Antibody Fv mutations against a clostridial lineage-specific thermal regulator protein

The antibody covered two adjoining surfaces of the lineage-specific thermal regulator protein from Clostridia. One was a largely helical patch rich in tyrosines, and the other a pair of strands joined by a charged loop. The structures and binding outcomes described here were all computed, and none was measured.

Target sequence: MVNILTSKDSFKFRIVELILLAMLKNEDKYGYQISQEVSDLSNGYLCLKEGSMYPVLYKLMEKGYIKSRTEKIGEKRTRVYYHLEDSGREYLKETKSNYINNVKIICKIAEISKDELFSSET

Starting Fv: VH: EVQLVESGAEVKKPGASVKVSCKASGYIFLQYVMHWVRQAPGQRLEWMGWIIPINGETKYSQKFQDRVTITRDTSASTAYMELSSLRSEDTAIYYCARAIPSEDGDPDIIELDAFDYWGQGTLVTVSS VL: QSALTQPASVSGSPGQSITISCTGTSSDIGGYDYVSWFQQHPGKAPKLMLYDVSKRPSGVSSRFSGSKSGNTASLTISGLQAEDEADYYCSSLTSSDTIVFGGGTKLTVL

Predicted structure:
């Protein structure tokens, strides 16, 4: 069921949230690494820009679903890596389930069949 | 525009503590190191410590490490410096200062030095 | 006194070049290329003039240049102007990831 959301809980925000949690599932990554990997996986169709990605990362940190660690990469430079916490792994399951339900509802409303959805032509 | 706005002047007695705040705006607080630097009247700049806001990691000057605590409130984009066991020689202007951004423009790379923006300074007067 | 060593004062005439030195140790200036220079006018917060020995932040005049040799960094101001009259501080990152400042130099423009 799609819930009524505040402007900060938009449908776009939830999609970005799902992508970020999924990208961190198997290893810690820094932000530009996530952005580049998403672009590569989508053949450039998805572009997680700074203005979209970092606010969602920081919100997930505020909620305790991810944490950051730093790694020294030079004498005066340190790099921030993001890590998916156990609570974030559980939230990923919830976020994935909600996305599946939303897709089903939208397909029903728009009369999109299963064949259309998974057709290589479309 | 980047701004660092510090709390107002304080008058304290010896033995008290002071907590100075530094509210950041015009940039993403979590992406930059914040430093605290003080300057007694007519004296040189003294570095007190830094904090990495994203994880709360701190480093303190050996001179102040027993009396200084640097913290932050990430939701308020605010850093704090608390100095305890105040003495008359702690009378100074206390500045917050932001470290420079990385040359790469990478938000995940944090530079530790070179203070490109400074607060207006907070005068703390310690008098008996 | 563990501060970086700077001369207490320097002076110059409009149009001249002047140089301010900043001497440390192998654990700061000598070991690293992370020297910054700050200009401070009376009653004002310091302003970053140079970082990483010789790099200028956006908006800083090319009249300000920096160099380093061994344990000594130098700030050079060419084409000296009246508004350059201020206190100048150097700083360095140390091997312990801390910052050390110099004692400051008062520049007088005559």
């Amino acid at each position: 069921m799609v819930n009524i959301l505040t402007s900060k809980d938009s449908f776009k925000f939830r999609i970005v949230e799902l992508i970020l949690l999924a990208m961190l599932k198997n290893e810690d990554k820094y932000g530009y690494q996530i952005s580049q990997e998403v672009s590569d996986l989508s053949n450039g169709y998805l572009c997680l820009k700074e203005g979209s990605m970092y606010p969602v990362l920081y919100k997930l940190m505020e909620k305790g679903y991810i944490k950051s660690r730093t790694e020294k990469i030079g004498e005066k430079r340190t790099r921030v890596y993001y890590h998916l916490e156990d609570s974030g792994r559980e939230y990923l399951k919830e976020t994935k389930s909600n996305y599946i339900n939303n897709v089903k509802i939208i397909c029903k409303i728009a009369e999109i069949s299963k064949d259309e959805l998974f057709s290589s032509e479309t | 525009e980047v701004q660092l706005v510090e709390s107002g002047a304080e008058v304290k007695k010896p033995g008290a503590s002071v907590k100075v705040s530094c509210k950041a705006s015009g940039y993403i607080f979590l992406q930059y190191v914040m430093h605290w630097v003080r300057q007694a009247p007519g004296q040189r700049l003294e570095w007190m410590g830094w904090i990495i806001p994203i994880n709360g990691e701190t480093k303190y000057s050996q001179k102040f490490q027993d009396r200084v605590t640097i913290t932050r409130d990430t939701s308020a984009s605010t850093a704090y410096m608390e100095l305890s066991s105040l003495r008359s020689e702690d009378t100074a202007i206390y500045y917050c200062a932001r470290a420079i951004p990385s040359e790469d423009g990478d938000p995940d790379i944090i530079e530790l030095d070179a203070f490109d923006y400074w607060g207006q300074g907070t005068l703390v007067t310690v008098s008996s | 006194q563990s501060a970086l060593t700077q001369p207490a004062s320097v002076s110059g005439s409009p149009g001249q070049s002047i140089t301010i030195s900043c001497t440390g140790t192998s654990s700061d200036i000598g070991g690293y290329d992370y020297v910054s220079w700050f200009q401070q006018h009376p009653g004002k917060a310091p302003k970053l003039m140079l970082y990483d020995v010789s790099k200028r932040p956006s908006g800083v005049s090319s009249r300000f240049s920096g160099s380093k040799s061994g344990n000594t960094a130098s700030l050079t101001i060419s084409g000296l102007q009246a508004e350059d009259e201020a206190d100048y501080y150097c700083s360095s990152l140390t091997s312990s990831d801390t910052i050390v400042f110099g004692g400051g130099t008062k520049l007088t423009v005559l």

Numbering runs sequentially along each chain. Binder residues are labelled heavy-chain or light-chain, and all others belong to the target.

At the start, CDR-H3 spanned both surfaces. Heavy-chain Asp108 sat among Tyr30, Tyr54 and Tyr82, while heavy-chain Asp108, Ile110 and Leu112 made backbone hydrogen bonds with Val80, Thr78 and Lys76, respectively. CDR-H1 met Tyr58, and the light chain faced the charged loop. Each trial was built on and compared with the reference, the best design up to that point.

In trial 1, the predicted verdict on heavy-chain I52L and D104F was essentially unchanged binding. CDR-H2 position 52 went from grazing Thr78 to grazing Thr70. In CDR-H3, phenylalanine gave up a salt bridge with Arg77 but lay against that residue, as aromatic rings often do with arginine, which may have compensated. Neither mutation was kept.

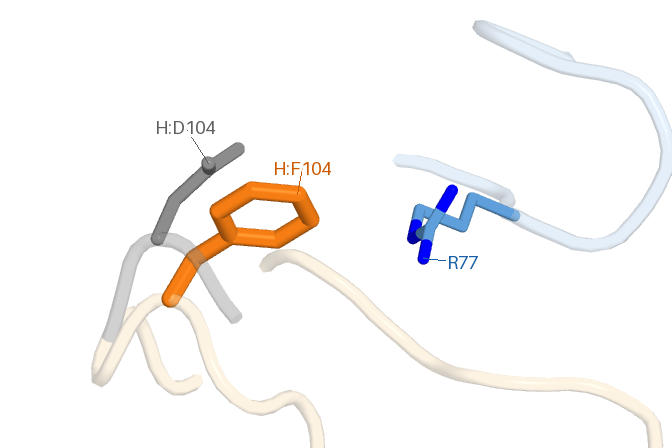
Heavy-chain D104F beside target Arg77, with the old side chain in gray, the new one in orange and the target in blue. The close-ups each come from a single predicted structure, whose polar contacts are dashed; the text goes by what most predictions agree on, which may be fewer bonds.

The modelled consequence of heavy-chain I28T and E111G in trial 2 was weakened binding. CDR-H1 position 28 lost its contact with Tyr58, and CDR-H3 position 111 lost salt bridges with Lys76 and Arg77. The backbone bond from heavy-chain Leu112 to Lys76 also disappeared, so glycine may have loosened the loop as well as removing a useful charge. Both were discarded.

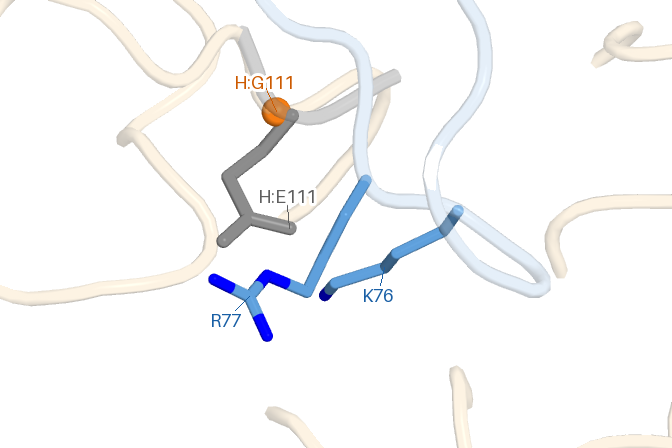
Heavy-chain E111G with target Lys76 and Arg77.

With heavy-chain I52V and I110P in trial 3, the target was predicted to find the antibody a far looser partner. The variant could not be placed reliably. Heavy-chain Ile52 had only grazed the target, whereas heavy-chain Ile110 had rested against Thr78 and Val80 and paired with the Thr78 backbone. Proline lacks an amide hydrogen and could have disrupted that pairing, though it was not tested alone. The reference stood.

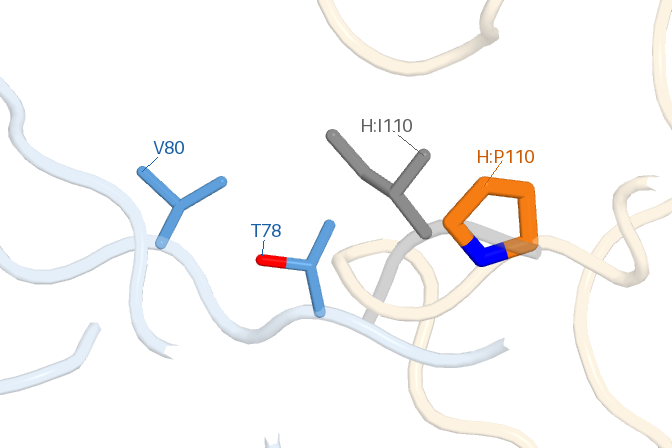
Heavy-chain I110P, laid onto the earlier design's pose, with target Thr78 and Val80.

Trial 4 turned to heavy-chain L30R, which helped predicted binding. Leucine at this CDR-H1 position had leaned against Tyr58. Arginine kept that contact and added a salt bridge with Glu62, suggesting that its long stem and charged tip suited a helix presenting both a ring and an acid. This became the reference.

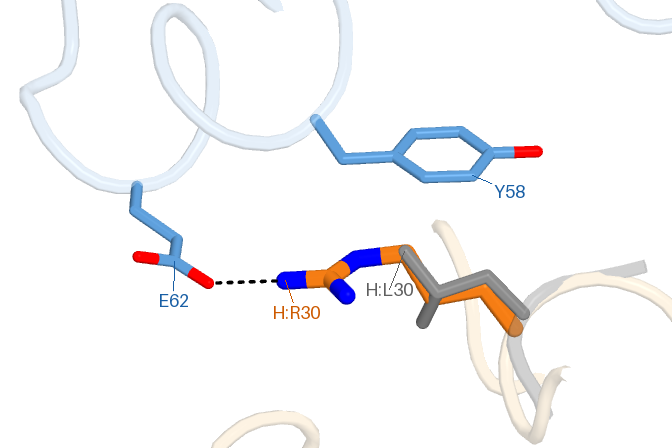
Heavy-chain L30R with target Tyr58 and Glu62.

Incorporating heavy-chain I100N and light-chain S95K in trial 5 boosted computed affinity. The CDR-H3 isoleucine had only brushed Lys76, and neither its replacement nor either residue at the CDR-L3 position touched the target consistently. The contacts did not explain the gain. Both mutations were carried forward.

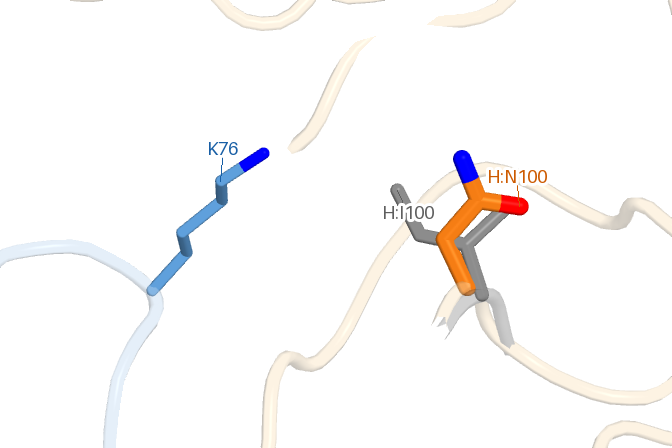
Heavy-chain I100N near target Lys76.

In trial 6, heavy-chain I109V and light-chain Y34R greatly weakened predicted binding. The shorter CDR-H3 valine still met Arg77 but no longer reached Ile73. In CDR-L1, arginine lost the tyrosine's hydrogen bond and packing with Glu75. It bonded to the Lys76 backbone instead, placing a positive charge beside a lysine, which may have been unfavorable. Heavy-chain Asp108 also lost hold of Tyr82. Neither mutation was kept.

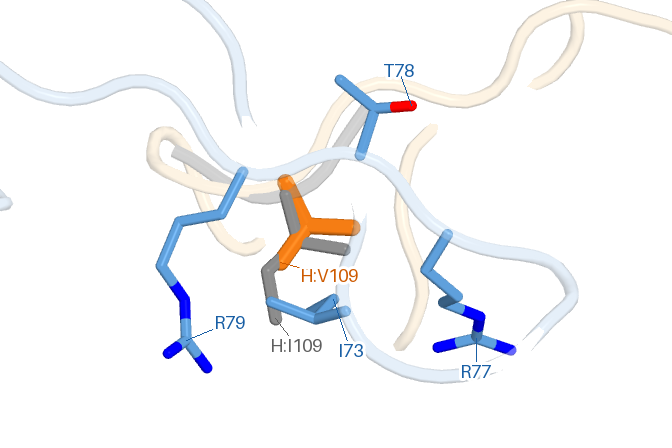
Heavy-chain I109V with target Ile73, Arg77, Thr78 and Arg79.

The computed verdict on light-chain D52W in trial 7 was sharply reduced binding. The CDR-L2 aspartate had formed a salt bridge with Lys76, while tryptophan found no lasting contact. The bridge from heavy-chain Glu111 to the same lysine vanished too. This single mutation suggested that Lys76 needed a compact acid here, and it was discarded.

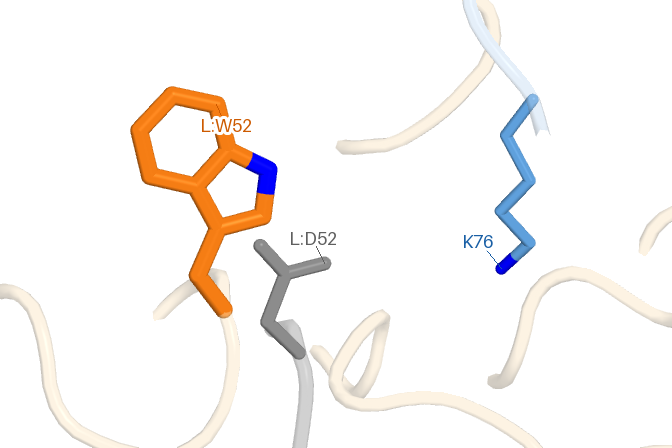
Light-chain D52W with target Lys76.

For heavy-chain R30P and L112A in trial 8, the predicted consequence was weakened binding. Proline still touched Tyr58, and alanine retained both the backbone bond and the packing with Lys76. The arginine's bridge to Glu62 was already absent from this reference's model. Losses appeared elsewhere, between heavy-chain Pro107 and Tyr32 and in the packing of heavy-chain Asp108 against Val80 and Tyr82, perhaps reflecting a shift of CDR-H3. The reference stayed.

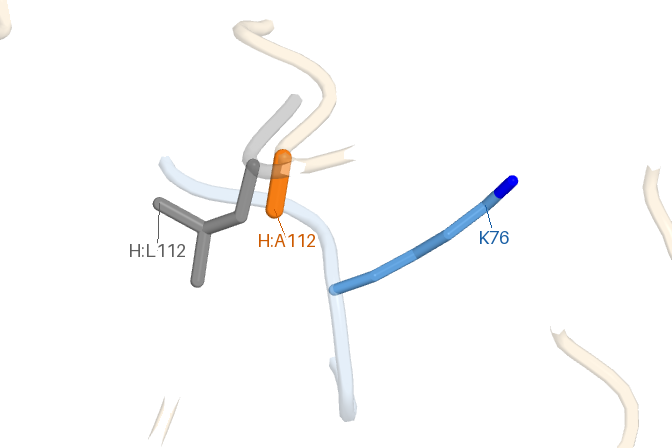
Heavy-chain L112A with target Lys76.

Once heavy-chain N55Y and D108E were introduced in trial 9, the antibody was modelled as a much looser partner. No dependable pose emerged. The CDR-H2 asparagine had lain just within reach of Ser68 and Thr70, while the aspartate had hydrogen-bonded to Tyr54, Tyr82 and the Gly31 backbone. Either larger replacement could have crowded its site, and both were dropped.

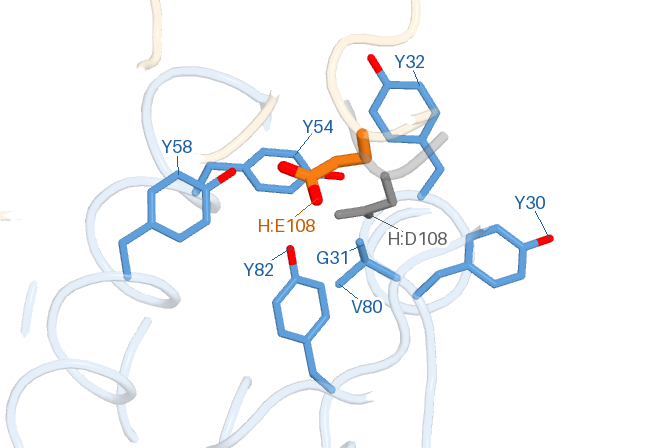
Heavy-chain D108E, laid onto the earlier design's pose, with target Tyr30, Gly31, Tyr32, Tyr54, Tyr58, Val80 and Tyr82.

Trial 10 concerned heavy-chain P107L and D108W, which badly hurt predicted binding. The binding geometry was again uncertain. The proline had nestled against Tyr32, Glu50 and Tyr54. Replacing it probably freed the loop, while tryptophan was unlikely to fit the aspartate's polar pocket. Neither was retained.

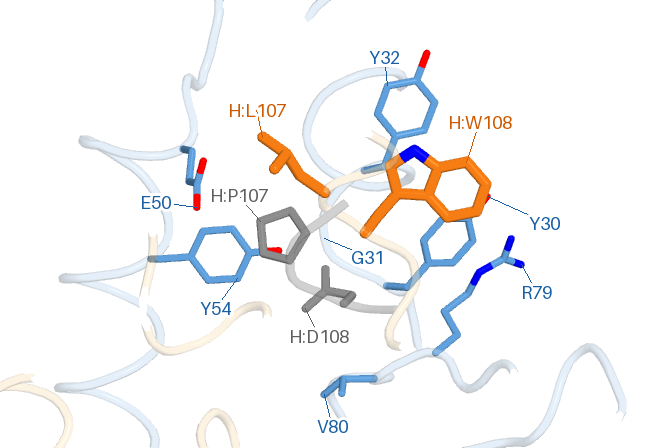
Heavy-chain D108W and P107L with target Tyr30, Gly31, Tyr32, Glu50, Tyr54, Arg79 and Val80.

Incorporating heavy-chain V33A and light-chain Y34L in trial 11 raised predicted affinity. CDR-H1 position 33 had no persistent target contact before or after. Leucine gave up the tyrosine's hydrogen bond to Glu75 but still lay against Glu75 and Lys76, so that bond appeared dispensable. Heavy-chain Arg30 regained its bridge to Glu62 and heavy-chain Ile110 its packing with Thr78, while heavy-chain Asp113 lost its bridge to Lys76. The pair may have helped the loops settle, and together they formed the new reference.

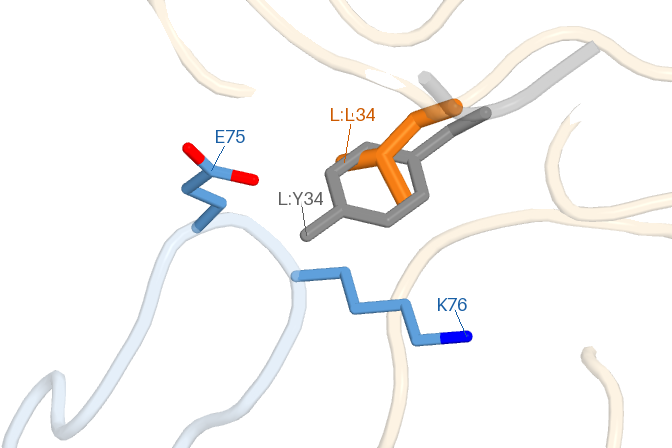
Light-chain Y34L with target Glu75 and Lys76.

In trial 12, heavy-chain D108G and I110L greatly weakened modelled binding. Both positions kept their backbone bonds, but glycine lost all the aspartate's side-chain interactions, and leucine lost the packing against Thr78 and Val80. CDR-H1 also lost polar contacts with Tyr58 and Glu62. Backbone pairing alone seemed insufficient, and the pair was discarded.

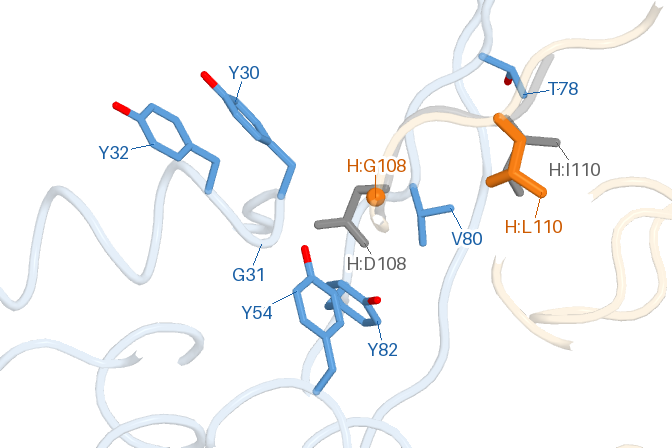
Heavy-chain D108G and I110L with target Tyr30, Gly31, Tyr32, Tyr54, Thr78, Val80 and Tyr82.

The predicted verdict on heavy-chain E57V and D108E in trial 13 was much reduced binding. Valine removed a CDR-H2 hydrogen bond to Thr70. Glutamate preserved the aspartate's contacts and added a bond to the Tyr32 backbone. The lost Thr70 bond or strain from the longer acid could have been responsible, but the trial did not separate them. The reference was unchanged.

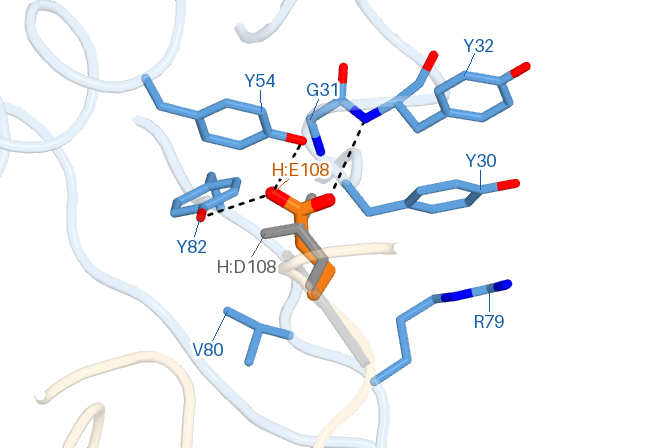
Heavy-chain D108E with target Tyr30, Gly31, Tyr32, Tyr54, Arg79, Val80 and Tyr82.

Heavy-chain I54P in trial 14 had weakened binding as its computed consequence. The CDR-H2 isoleucine had covered Met61, Val80 and Tyr82. Of these, proline reached only Val80, and a backbone bond to Ser68 apparently did not make up for the lost hydrophobic contact. It was not kept.

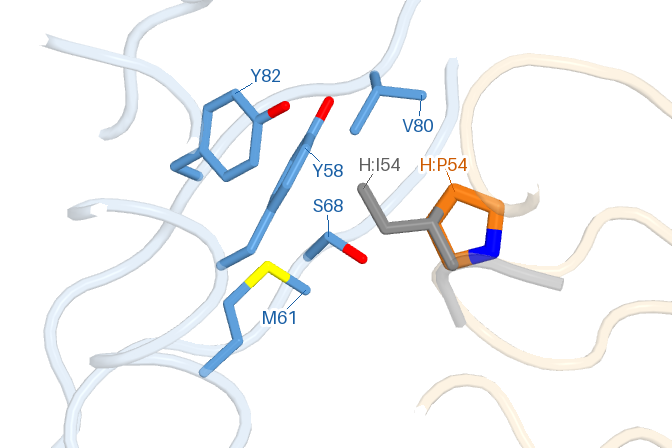
Heavy-chain I54P with target Tyr58, Met61, Ser68, Val80 and Tyr82.

With heavy-chain R30Y and L112I in trial 15, the antibody was predicted to be about as tight a partner as before. Tyrosine kept the Tyr58 contact, added Met61 and replaced the Glu62 salt bridge with a hydrogen bond. Isoleucine kept the backbone bond to Lys76 and added packing there. These gains may have been offset by heavy-chain Asp108 losing its contacts with Tyr82. The reference remained.

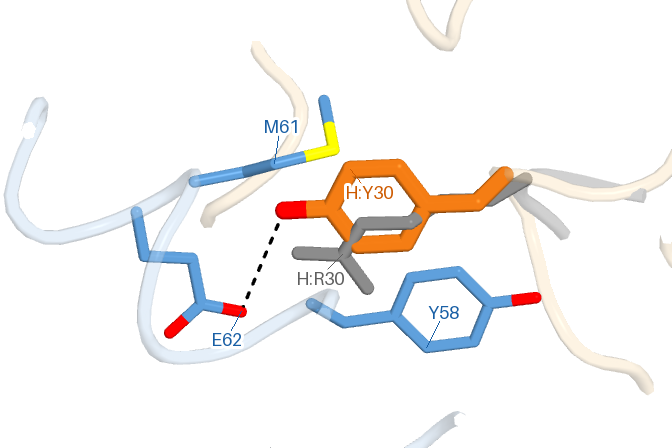
Heavy-chain R30Y with target Tyr58, Met61 and Glu62.

The best design came from trial 11 and carried heavy-chain L30R, V33A and I100N with light-chain Y34L and S95K. Its interface was modelled with confidence, and its predicted binding was far better than at the start.

Final Fv: VH: EVQLVESGAEVKKPGASVKVSCKASGYIFRQYAMHWVRQAPGQRLEWMGWIIPINGETKYSQKFQDRVTITRDTSASTAYMELSSLRSEDTAIYYCARANPSEDGDPDIIELDAFDYWGQGTLVTVSS VL: QSALTQPASVSGSPGQSITISCTGTSSDIGGYDLVSWFQQHPGKAPKLMLYDVSKRPSGVSSRFSGSKSGNTASLTISGLQAEDEADYYCSSLTKSDTIVFGGGTKLTVL

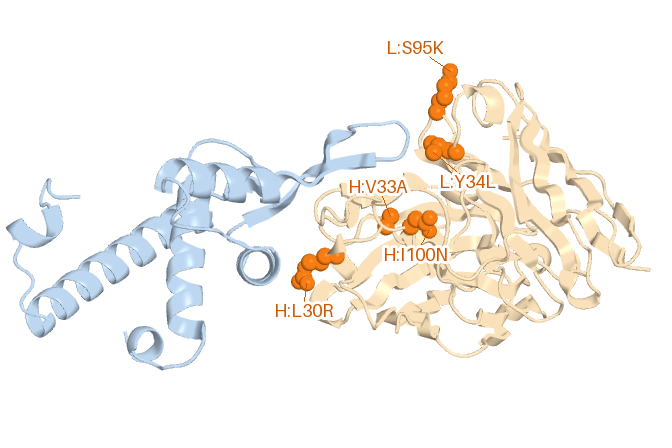
The whole final complex, with the target in pale blue, the binder in pale orange and side chains that differ from the start as orange spheres.

The predictions favored a CDR-H3 paired with the target's backbone at Lys76, Thr78 and Val80. Heavy-chain Pro107 and Asp108 fitted the tyrosine patch, and heavy-chain Ile109 and Ile110 supplied branched hydrophobic contacts alongside. Every variant replacing heavy-chain Asp108 or Ile110 fared far worse, although each carried a second mutation.

Single mutations gave the clearest preferences: an acid at light-chain 52 for Lys76, a hydrophobic side chain at heavy-chain 54 for Met61, Val80 and Tyr82, and a long residue at heavy-chain 30 able to span Tyr58 and Glu62. Paired mutations more tentatively favored acids at heavy-chain 57 and 111 and leucine at light-chain 34. The predictions argued against removing the light-chain 52 acid or adding a positive charge beside Lys76, changing the size of heavy-chain 108, and placing proline at heavy-chain 54 or 110.